Designing a nanobody against A-type ATP synthase subunit E

A lone phenylalanine is the only aromatic residue at the site considered here, where it sits among glutamates and aliphatic side chains. The target is A-type ATP synthase subunit E from Methanococcus maripaludis, and the binder is a nanobody.

Target sequence: MGAEKITSKIVEDANKNAEKILAEALNEKEAILTEAKEEASKKEQAIAKKGEKDAEMTKNRILAEARLSAKKKLLEEREKTIQLTLEKLEEDLVKLPQKEDYKDILLKLIISGVYSVGGGELELLLNKKDFELIDDSTLWALEKEMEDRLKKVTVLKKGEAKSIIGGCIIKTADQTKVSDNSLEATFERNLDSVRAKIAEMLF

Starting nanobody: QLQLVESGGGLVQAGGSMRLSCAASGTISRYVMGWHRQAPGKQRELVAKIFSRMILYDDSVKGRFTISRDNTKNTVYLQMNSLKVEDTAVYYCAAGLSPTDDFAYWGQGTQVTVSS

Here is the predicted structure of the unmutated complex.
Amino acid sequence: MGAEKITSKIVEDANKNAEKILAEALNEKEAILTEAKEEASKKEQAIAKKGEKDAEMTKNRILAEARLSAKKKLLEEREKTIQLTLEKLEEDLVKLPQKEDYKDILLKLIISGVYSVGGGELELLLNKKDFELIDDSTLWALEKEMEDRLKKVTVLKKGEAKSIIGGCIIKTADQTKVSDNSLEATFERNLDSVRAKIAEMLF
Amino acid sequence: QLQLVESGGGLVQAGGSMRLSCAASGTISRYVMGWHRQAPGKQRELVAKIFSRMILYDDSVKGRFTISRDNTKNTVYLQMNSLKVEDTAVYYCAAGLSPTDDFAYWGQGTQVTVSS
């Protein structure tokens, strides 16, 4: 009777110790799994953050490329518009001698040329058609007007016809001074200024 | 020194067409380019000139002749249509430094003969 009671107690103590070992093992197992979940979560967040940063860098690159391309297209269209405007001005210049107000323009160019060389005995060079436009009475009136304005006798002698689109060339008789108010020369001298004015007006 | 060589001349029947070419030894984009002609016993006369896009024709050829240039090939052309016996001449290519001055450089000329 006493020996069996002692044996039963030994078995009971062994069972309690086994339960304790299992409880500790379960706690270690849970700790390991919790740590592994935390490590996985940290990796997941790092991958997501890197992906977000990479996406932002790609977005910024695409937007910068688009802005550069749009600026290039704007500058190209501005240059095309300037060239079309210059072409239109050249076309209008070639047609200018055919307009009804051309005679008045031609007279102003002649007056400007006389001022530039300072009057006196002058040679007037026009194209063949424009000599028909400026008759002797018109020429005499110009001479008298310039004589009065310059306080100097002014004679405009018709020179030989020049192959010019329009306007005039005026030379002193001694050929020391020349005023080239031809339409071609006037356009060429003012090309850079005209181009700059077009750009200012349009942009 | 700009050198100019004409080509494309020859014999053609009245009412026909012919194209002259002028090859330049250098860049022509800043020159005034022109075609002149000299008929037997007559003085040389301007036929056409071109400066930028501005073109001038003699009245006798207006509507029949067309001057053009190709700056990338340094070449000037004269397209001659509806040719007349009176167009018979030696045709010269010329280049000038100013749109209004005399031409400074001349080719040797090419003969154009228009037969009836």
């Amino acid at each position: 009777m006493g020996a069996e009671k002692i044996t039963s107690k030994i078995v009971e103590d062994a069972n309690k110790n086994a339960e304790k070992i299992l409880a500790e093992a379960l706690n270690e197992k849970e700790a390991i799994l919790t740590e592994a979940k935390e490590e996985a979560s940290k990796k997941e967040q790092a991958i997501a953050k890197k992906g977000e940063k990479d996406a932002e860098m790609t977005k910024n690159r695409i937007l910068a490329e688009a802005r550069l391309s749009a600026k290039k297209k704007l500058l190209e269209e501005r240059e095309k518009t300037i060239q079309l405007t210059l072409e239109k001005l050249e076309e209008d210049l070639v047609k200018l001698p055919q307009k009804e107000d051309y005679k008045d323009i031609l007279l102003k160019l002649i007056i400007s040329g006389v001022y530039s060389v300072g009057g006196g005995e002058l040679e007037l060079l026009l194209n063949k058609k424009d000599f028909e436009l400026i008759d002797d009475s018109t020429l005499w009136a110009l001479e008298k007007e310039m004589e009065d304005r310059l306080k100097k006798v002014t004679v405009l002698k018709k020179g030989e016809a020049k192959s010019i689109i329009g306007g005039c060339i005026i030379k002193t008789a001694d050929q020391t001074k020349v005023s080239d108010n031809s339409l071609e020369a006037t356009f060429e001298r003012n090309l850079d200024s005209v181009r700059a004015k077009i750009a200012e007006m349009l942009f | 020194q700009l050198q100019l060589v004409e080509s494309g001349g020859g014999l053609v029947q009245a009412g026909g067409s012919m194209r002259l070419s002028c090859a330049a030894s250098g860049t022509i984009s800043r020159y005034v380019m022109g075609w002149h002609r000299q008929a037997p016993g007559k003085q040389r006369e301007l036929v056409a000139k071109i400066f930028s896009r501005m073109i001038l024709y003699d009245d006798s050829v207006k509507g029949r002749f067309t001057i053009s240039r190709d700056n990338t090939k340094n070449t000037v052309y004269l397209q001659m249509n509806s040719l007349k016996v009176e167009d018979t001449a030696v045709y010269y290519c010329a280049a000038g430094l100013s749109p209004t001055d005399d031409f400074a450089y001349w080719g040797q000329g090419t003969q154009v003969t228009v037969s009836s």

Numbering runs sequentially along each chain, following no antibody scheme; CDR1, CDR2 and CDR3 are the nanobody's variable loops. All structures and binding outcomes here are computed, not measured.

1. Problem: What does L97R, in CDR3, do to the starting nanobody? Solution: It is predicted to be beneficial and is carried forward. The starting design has no reliable placement on the target, whereas this one does. Arg97 only grazes the target's Glu188, so contacts explain little, though a positive charge may suit this acidic surface.

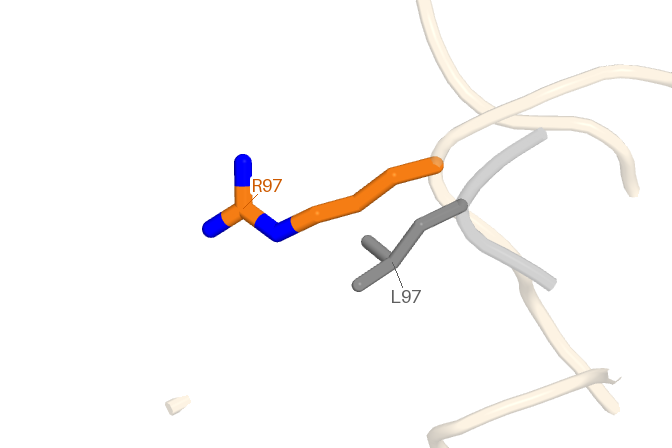
L97R, with no target residue near enough to draw; close-ups show old side chains in gray, new ones in orange and target residues in blue. Only one of the repeated predictions is pictured each time, with dashes for its possible hydrogen bonds; the description keeps to bonds found in a majority of the models.

2. Problem: How do K49S, F51D, R53H and M54W, all in CDR2, fare together? Solution: The design scores far below the best design so far and has no dependable pose. Previously, Lys49 hydrogen-bonded to the backbone of target Ser163, Phe51 met Glu188, Arg53 paired with Glu87, and Met54 lay against Val94, Ile165, Glu184 and Phe187. Making the loop more negative near glutamates may hurt, but no edit is isolated.

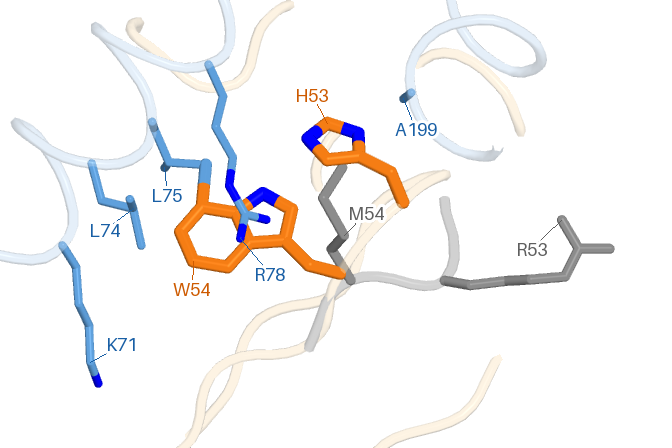
M54W and R53H, with the old binder laid onto the new pose, near target Lys71, Leu74, Leu75 and Arg78.

3. Problem: What happens with F51W alone? Solution: The calculation strongly disfavors it. Phe51 rested against target Glu188; with tryptophan, the nanobody cannot be placed with confidence. Perhaps the larger ring is hard to accommodate with the loop's present neighbors.

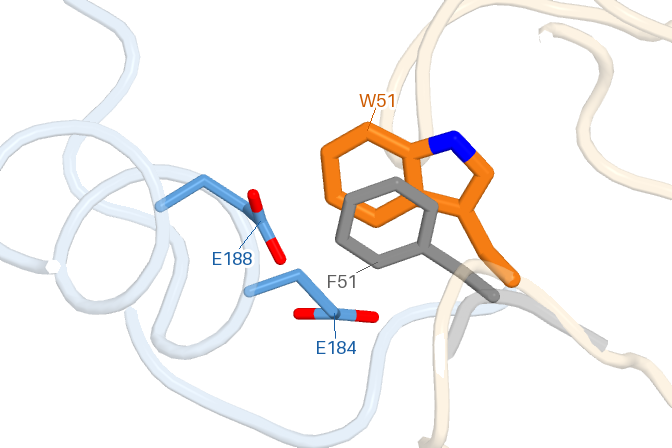
F51W beside target Glu184 and Glu188.

4. Problem: What follows from S52Y, M54F and L56N in CDR2? Solution: This is a far better predicted binder and becomes the best design so far. Ser52 hydrogen-bonded to target Glu90, while Tyr52 lies against Glu90, Phe187 and Leu191. Phe54 keeps methionine's partners and adds target Leu93, and Asn56 reaches Ile164 as well as Ser163. Elsewhere, binder Arg30 and Arg53 gain salt bridges to Asp192 and Glu90, respectively. The rings plausibly cover the hydrophobic patch more fully, although the edits share the credit.

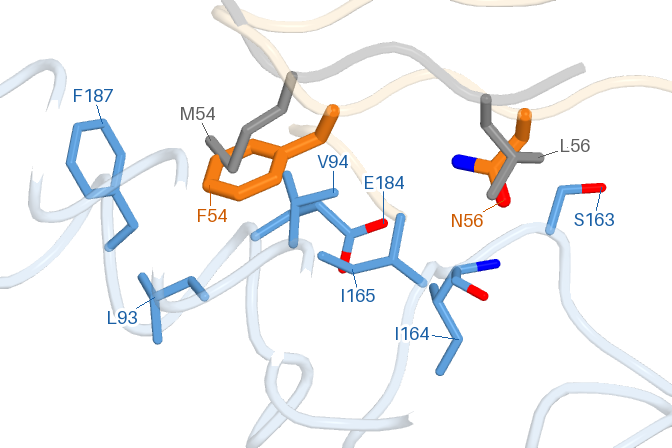
M54F and L56N among target Leu93, Val94, Ser163, Ile164, Ile165 and Phe187.

5. Problem: How does a design with R53T, F54M and N56V in CDR2, plus A104L in CDR3, compare? Solution: It scores below the best design so far. Thr53 hydrogen-bonds to target Glu90 but lacks arginine's salt bridges to Glu87 and Glu90, and Met54 gives up Leu93 and Val94. Val56 keeps asparagine's partners, while position 104 makes no lasting contact either way. Lost charge pairing and thinner hydrophobic contact are both possible causes.

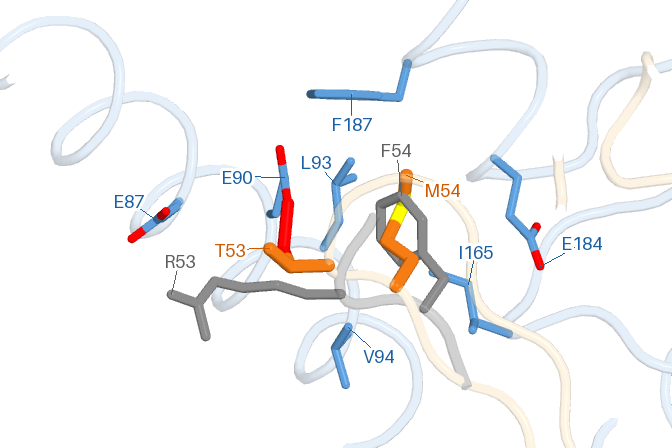
F54M and R53T with target Glu87, Glu90, Leu93, Val94 and Phe187.

6. Problem: What is the effect of Y52L, which trades a ring for a branched chain? Solution: It is predicted to be highly deleterious. Tyr52 spanned target Glu90, Phe187 and Leu191, and with leucine no convincing pose emerges. Leucine may lack both the reach and the polar group that suit this partly charged surface.

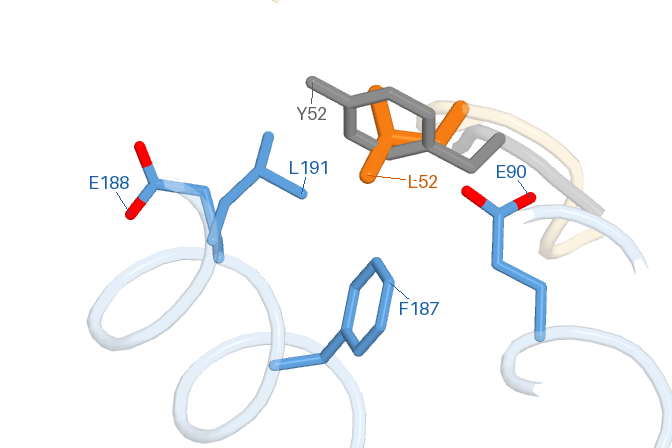
Y52L near target Glu90, Phe187, Glu188 and Leu191.

7. Problem: Where does V32L in CDR1, combined with Y52R, R53T and F54M, leave the design? Solution: It is a much poorer predicted binder. Arg52 forms a salt bridge with target Glu90 and a hydrogen bond with Gln83, but leaves Phe187 and Leu191. Thr53 loses arginine's salt bridges, and Met54 loses Leu93, Val94 and Glu184. Neither residue at binder position 32 steadily touches the target. Reduced hydrophobic coverage may contribute.

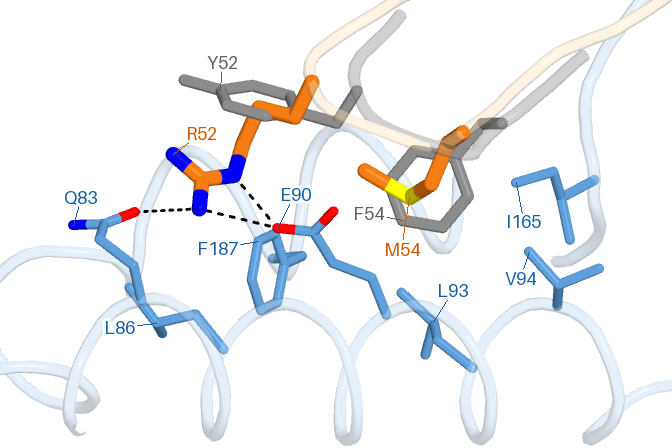
F54M and Y52R with target Gln83, Glu90, Leu93, Val94 and Phe187.

8. Problem: What if Y52R and R53T come with F51W instead? Solution: The combination is predicted to be roughly neutral and is not kept. Trp51 adds target Phe187 to the old ring's contacts, and Arg52 retains tyrosine's partners while pairing with Glu90. However, the salt bridges of binder Arg53 and Arg30 disappear, as do Asn56's contacts with Ser163 and Ile164. Gains and losses appear to cancel.

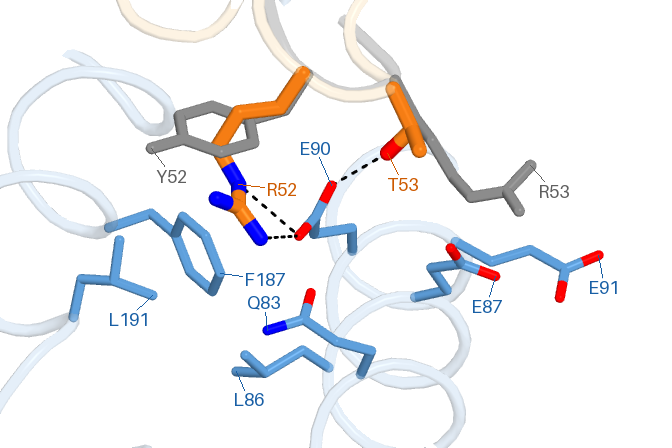
Y52R and R53T beside target Glu87, Glu90, Phe187 and Leu191.

9. Problem: What comes of F51W, Y52R, N56V and A104L together? Solution: The design scores above the best design so far and replaces it. Trp51 meets target Phe187 in addition to Glu184 and Glu188. Arg52 gives up Leu191 but stays against Phe187 and forms a salt bridge with Glu90. Val56 keeps Ser163 and Ile164, and Leu104 has no persistent partner. Tryptophan, disfavored alone in design 3, thus seems to depend on its neighbors, though no single edit can claim the gain.

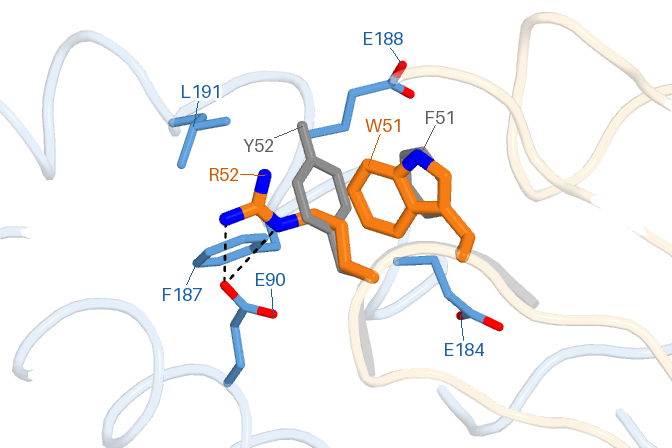
Y52R and F51W with target Glu90, Glu184, Phe187, Glu188 and Leu191.

10. Problem: How does the nanobody respond to W51H, R52Y and F54R in CDR2, with T100D in CDR3? Solution: These edits are strongly disfavored by the calculation, leaving no trustworthy pose. Phe54 had occupied the hydrophobic patch, and Thr100 had touched target Ile169 and hydrogen-bonded to Asp180. A charge in that patch and an acid facing Asp180 are both plausible liabilities.

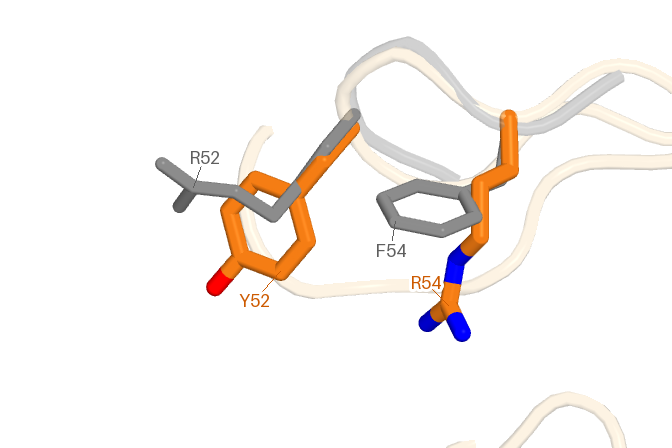
F54R and R52Y, with the old binder laid onto the new pose and no target residue near enough to draw.

11. Problem: What results from R53T and I55P in CDR2, with S98T in CDR3? Solution: The design scores far below the best design so far. Arg53 leaned on target Glu87, while Ile55 and Ser98 brushed Ile165 and Glu188; none of their replacements holds a steady contact. The pose shifts, bringing Trp51 onto target Leu93 and Ile165 and taking Phe54 off Leu93 and Glu184. Proline's restricted backbone may reshape the loop, but it is not tested alone.

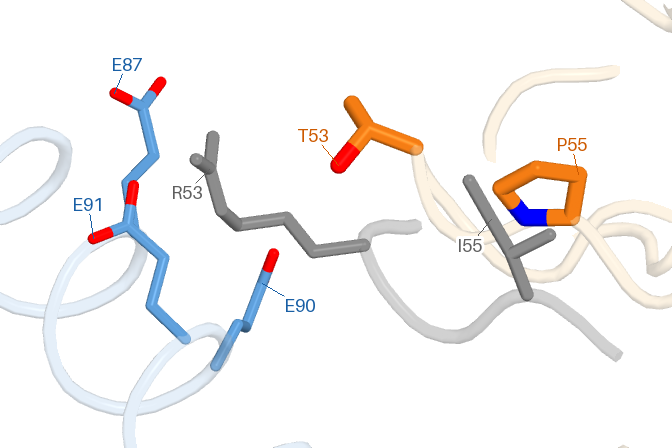
R53T and I55P near target Glu87, Glu90 and Glu91.

12. Problem: What does R52T do by itself? Solution: It makes a far poorer predicted binder, with no settled placement. Arg52 lay along target Phe187 and paired with Glu90. Threonine, short and uncharged, probably cannot serve both roles.

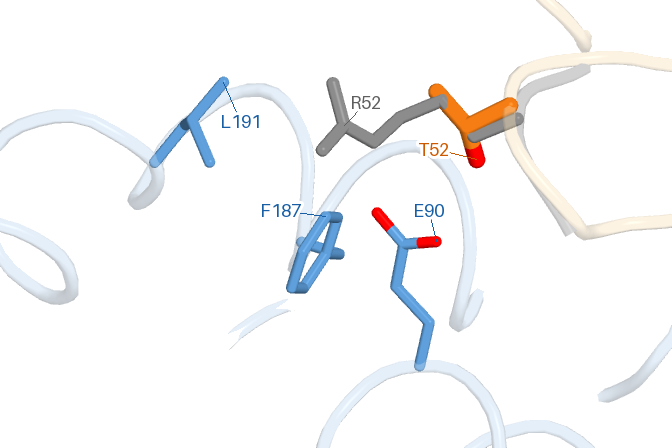
R52T beside target Glu90, Phe187 and Leu191.

13. Problem: How do R53Y in CDR2 and P99K and T100S in CDR3 fare? Solution: They are predicted to be severely deleterious, and the pose becomes uncertain. Arg53 had contacted target Glu87, Pro99 had rested on Glu184 and Glu188, and Thr100 on Ile169 and Asp180. Losing proline's rigidity might matter, but the contacts cannot identify the cause.

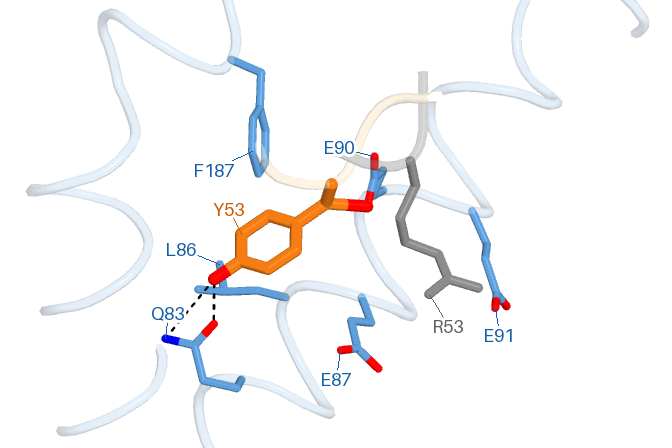
R53Y with target Gln83, Leu86, Glu87, Glu90, Glu91 and Phe187.

14. Problem: What is the net effect of R53S, F54M, V56L and S98T? Solution: The design scores about level with the best design so far, which stays in place. Ser53 exchanges contact with target Glu87 for hydrogen bonding to Glu90. Met54 loses Leu93 and Glu184, Leu56 adds Ile165, and Thr98 skims Glu188 as serine did. The new contacts may offset the lost ones.

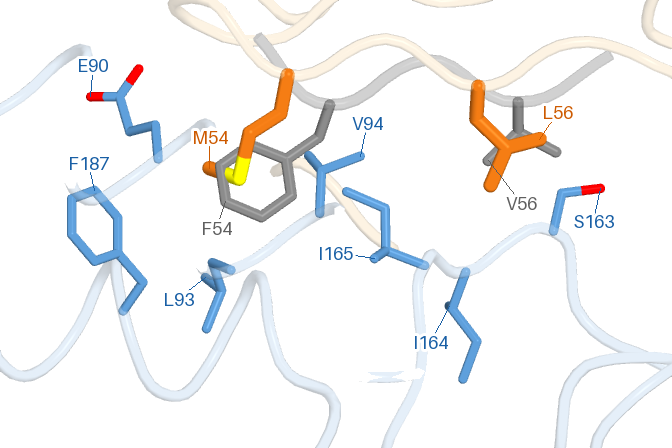
F54M and V56L among target Leu93, Val94, Ser163, Ile164, Ile165 and Phe187.

15. Problem: What happens when V56L accompanies K49Y in CDR2 and R97K in CDR3? Solution: The calculation heavily disfavors the design and finds no reliable pose. Lys49 had hydrogen-bonded to the backbone of target Ser163, Val56 lay against that same loop, and Arg97 only just reached Glu188. Since Leu56 is tolerated in design 14, suspicion falls on the other edits, without separating them.

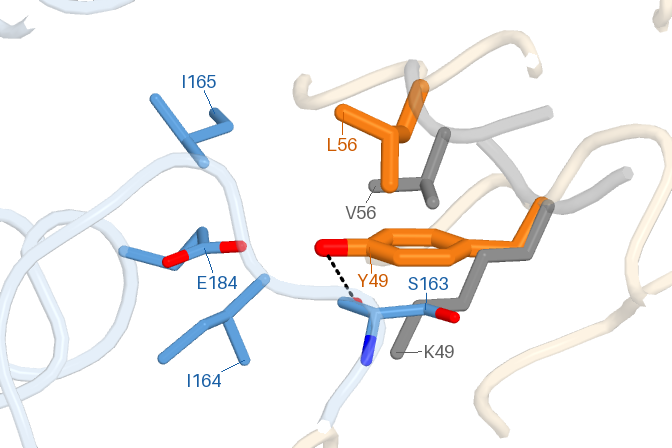
V56L and K49Y near target Ser163, Ile164, Ile165 and Glu184.

16. Problem: How does F54M fare alone? Solution: It scores below the best design so far. Methionine keeps target Leu93, Ile165, Glu184 and Phe187 but misses Glu90 and Val94. A flexible hydrophobic chain apparently fits here, yet fills the patch less completely than a ring.

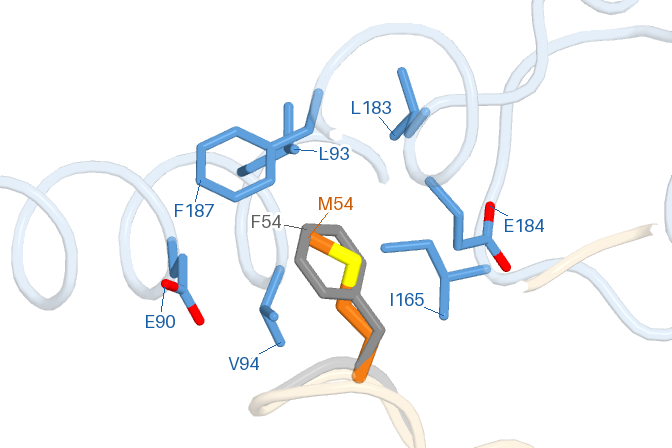
F54M with target Glu90, Leu93, Val94, Ile165, Glu184 and Phe187.

17. Problem: What about F54D at the same position? Solution: It is predicted to be strongly deleterious, and no credible pose remains. Aspartate would put a small, charged group where the ring covered target Leu93, Val94, Ile165 and Phe187. Burying that charge near Glu90 and Glu184 is probably costly.

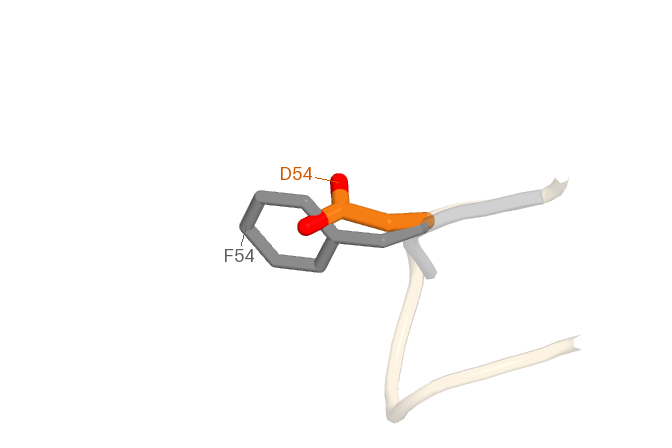
F54D, with the old binder laid onto the new pose and no target residue near enough to draw.

18. Problem: What does V56A, in CDR2, change? Solution: It yields a much poorer predicted binder. Valine sat against target Ser163 and Ile164, whereas alanine scarcely reaches Ser163, and binder Thr100 also stops resting against Asp180. Leucine, asparagine and valine can all reach this target loop, suggesting that alanine is too small.

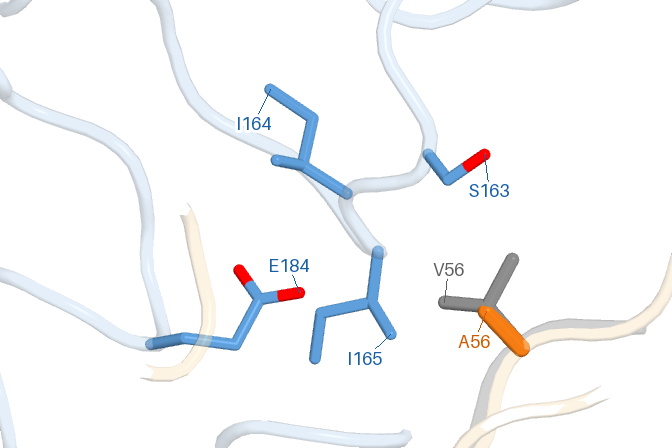
V56A beside target Ser163, Ile164, Ile165 and Glu184.

The overall best is design 9, which differs from the start by F51W, S52R, M54F, L56V, L97R and A104L. It is a far better predicted binder than the starting nanobody, with a moderately confident modelled interface.

Final sequence: QLQLVESGGGLVQAGGSMRLSCAASGTISRYVMGWHRQAPGKQRELVAKIWRRFIVYDDSVKGRFTISRDNTKNTVYLQMNSLKVEDTAVYYCAAGRSPTDDFLYWGQGTQVTVSS

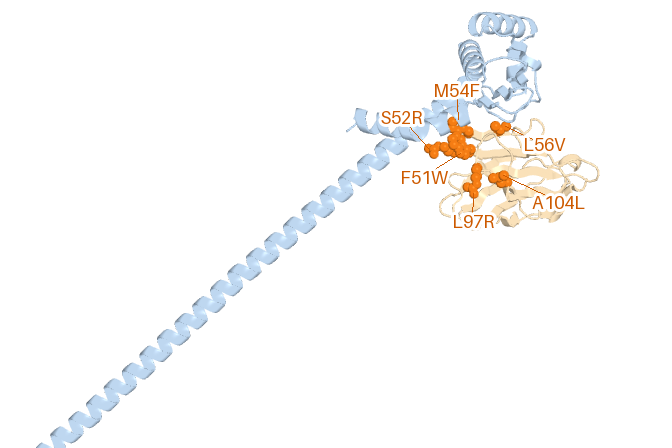
The whole final complex, with the target in pale blue, the binder in pale orange and side chains that differ from the start as orange spheres.

For this target, the predictions favor an interface carried mainly by CDR2. Binder position 54 prefers phenylalanine against the target's Leu93, Val94, Ile165 and Phe187. Position 52 suits a long side chain with a polar end, arginine or tyrosine, spanning Glu90 and Phe187. Tryptophan at 51 is accommodated in designs that also carry Arg52 and Phe54, and position 56 needs more bulk than alanine. Arg53 contacts target Glu87, although small polar replacements are tolerated in some combinations.

Around this core, the predictions favor keeping binder Lys49 at the backbone of target Ser163, framework Asp59 paired with Lys128, Pro99 against Glu184 and Glu188, and Thr100 at Ile169 and Asp180. Arginine is favored over leucine at 97 despite its slight contact. They argue against aspartate at 54, leucine or threonine at 52, and alanine at 56. Less certainly, since these edits come only in groups, they also disfavor arginine at 54, proline at 55 and new acidic side chains facing this already acidic site.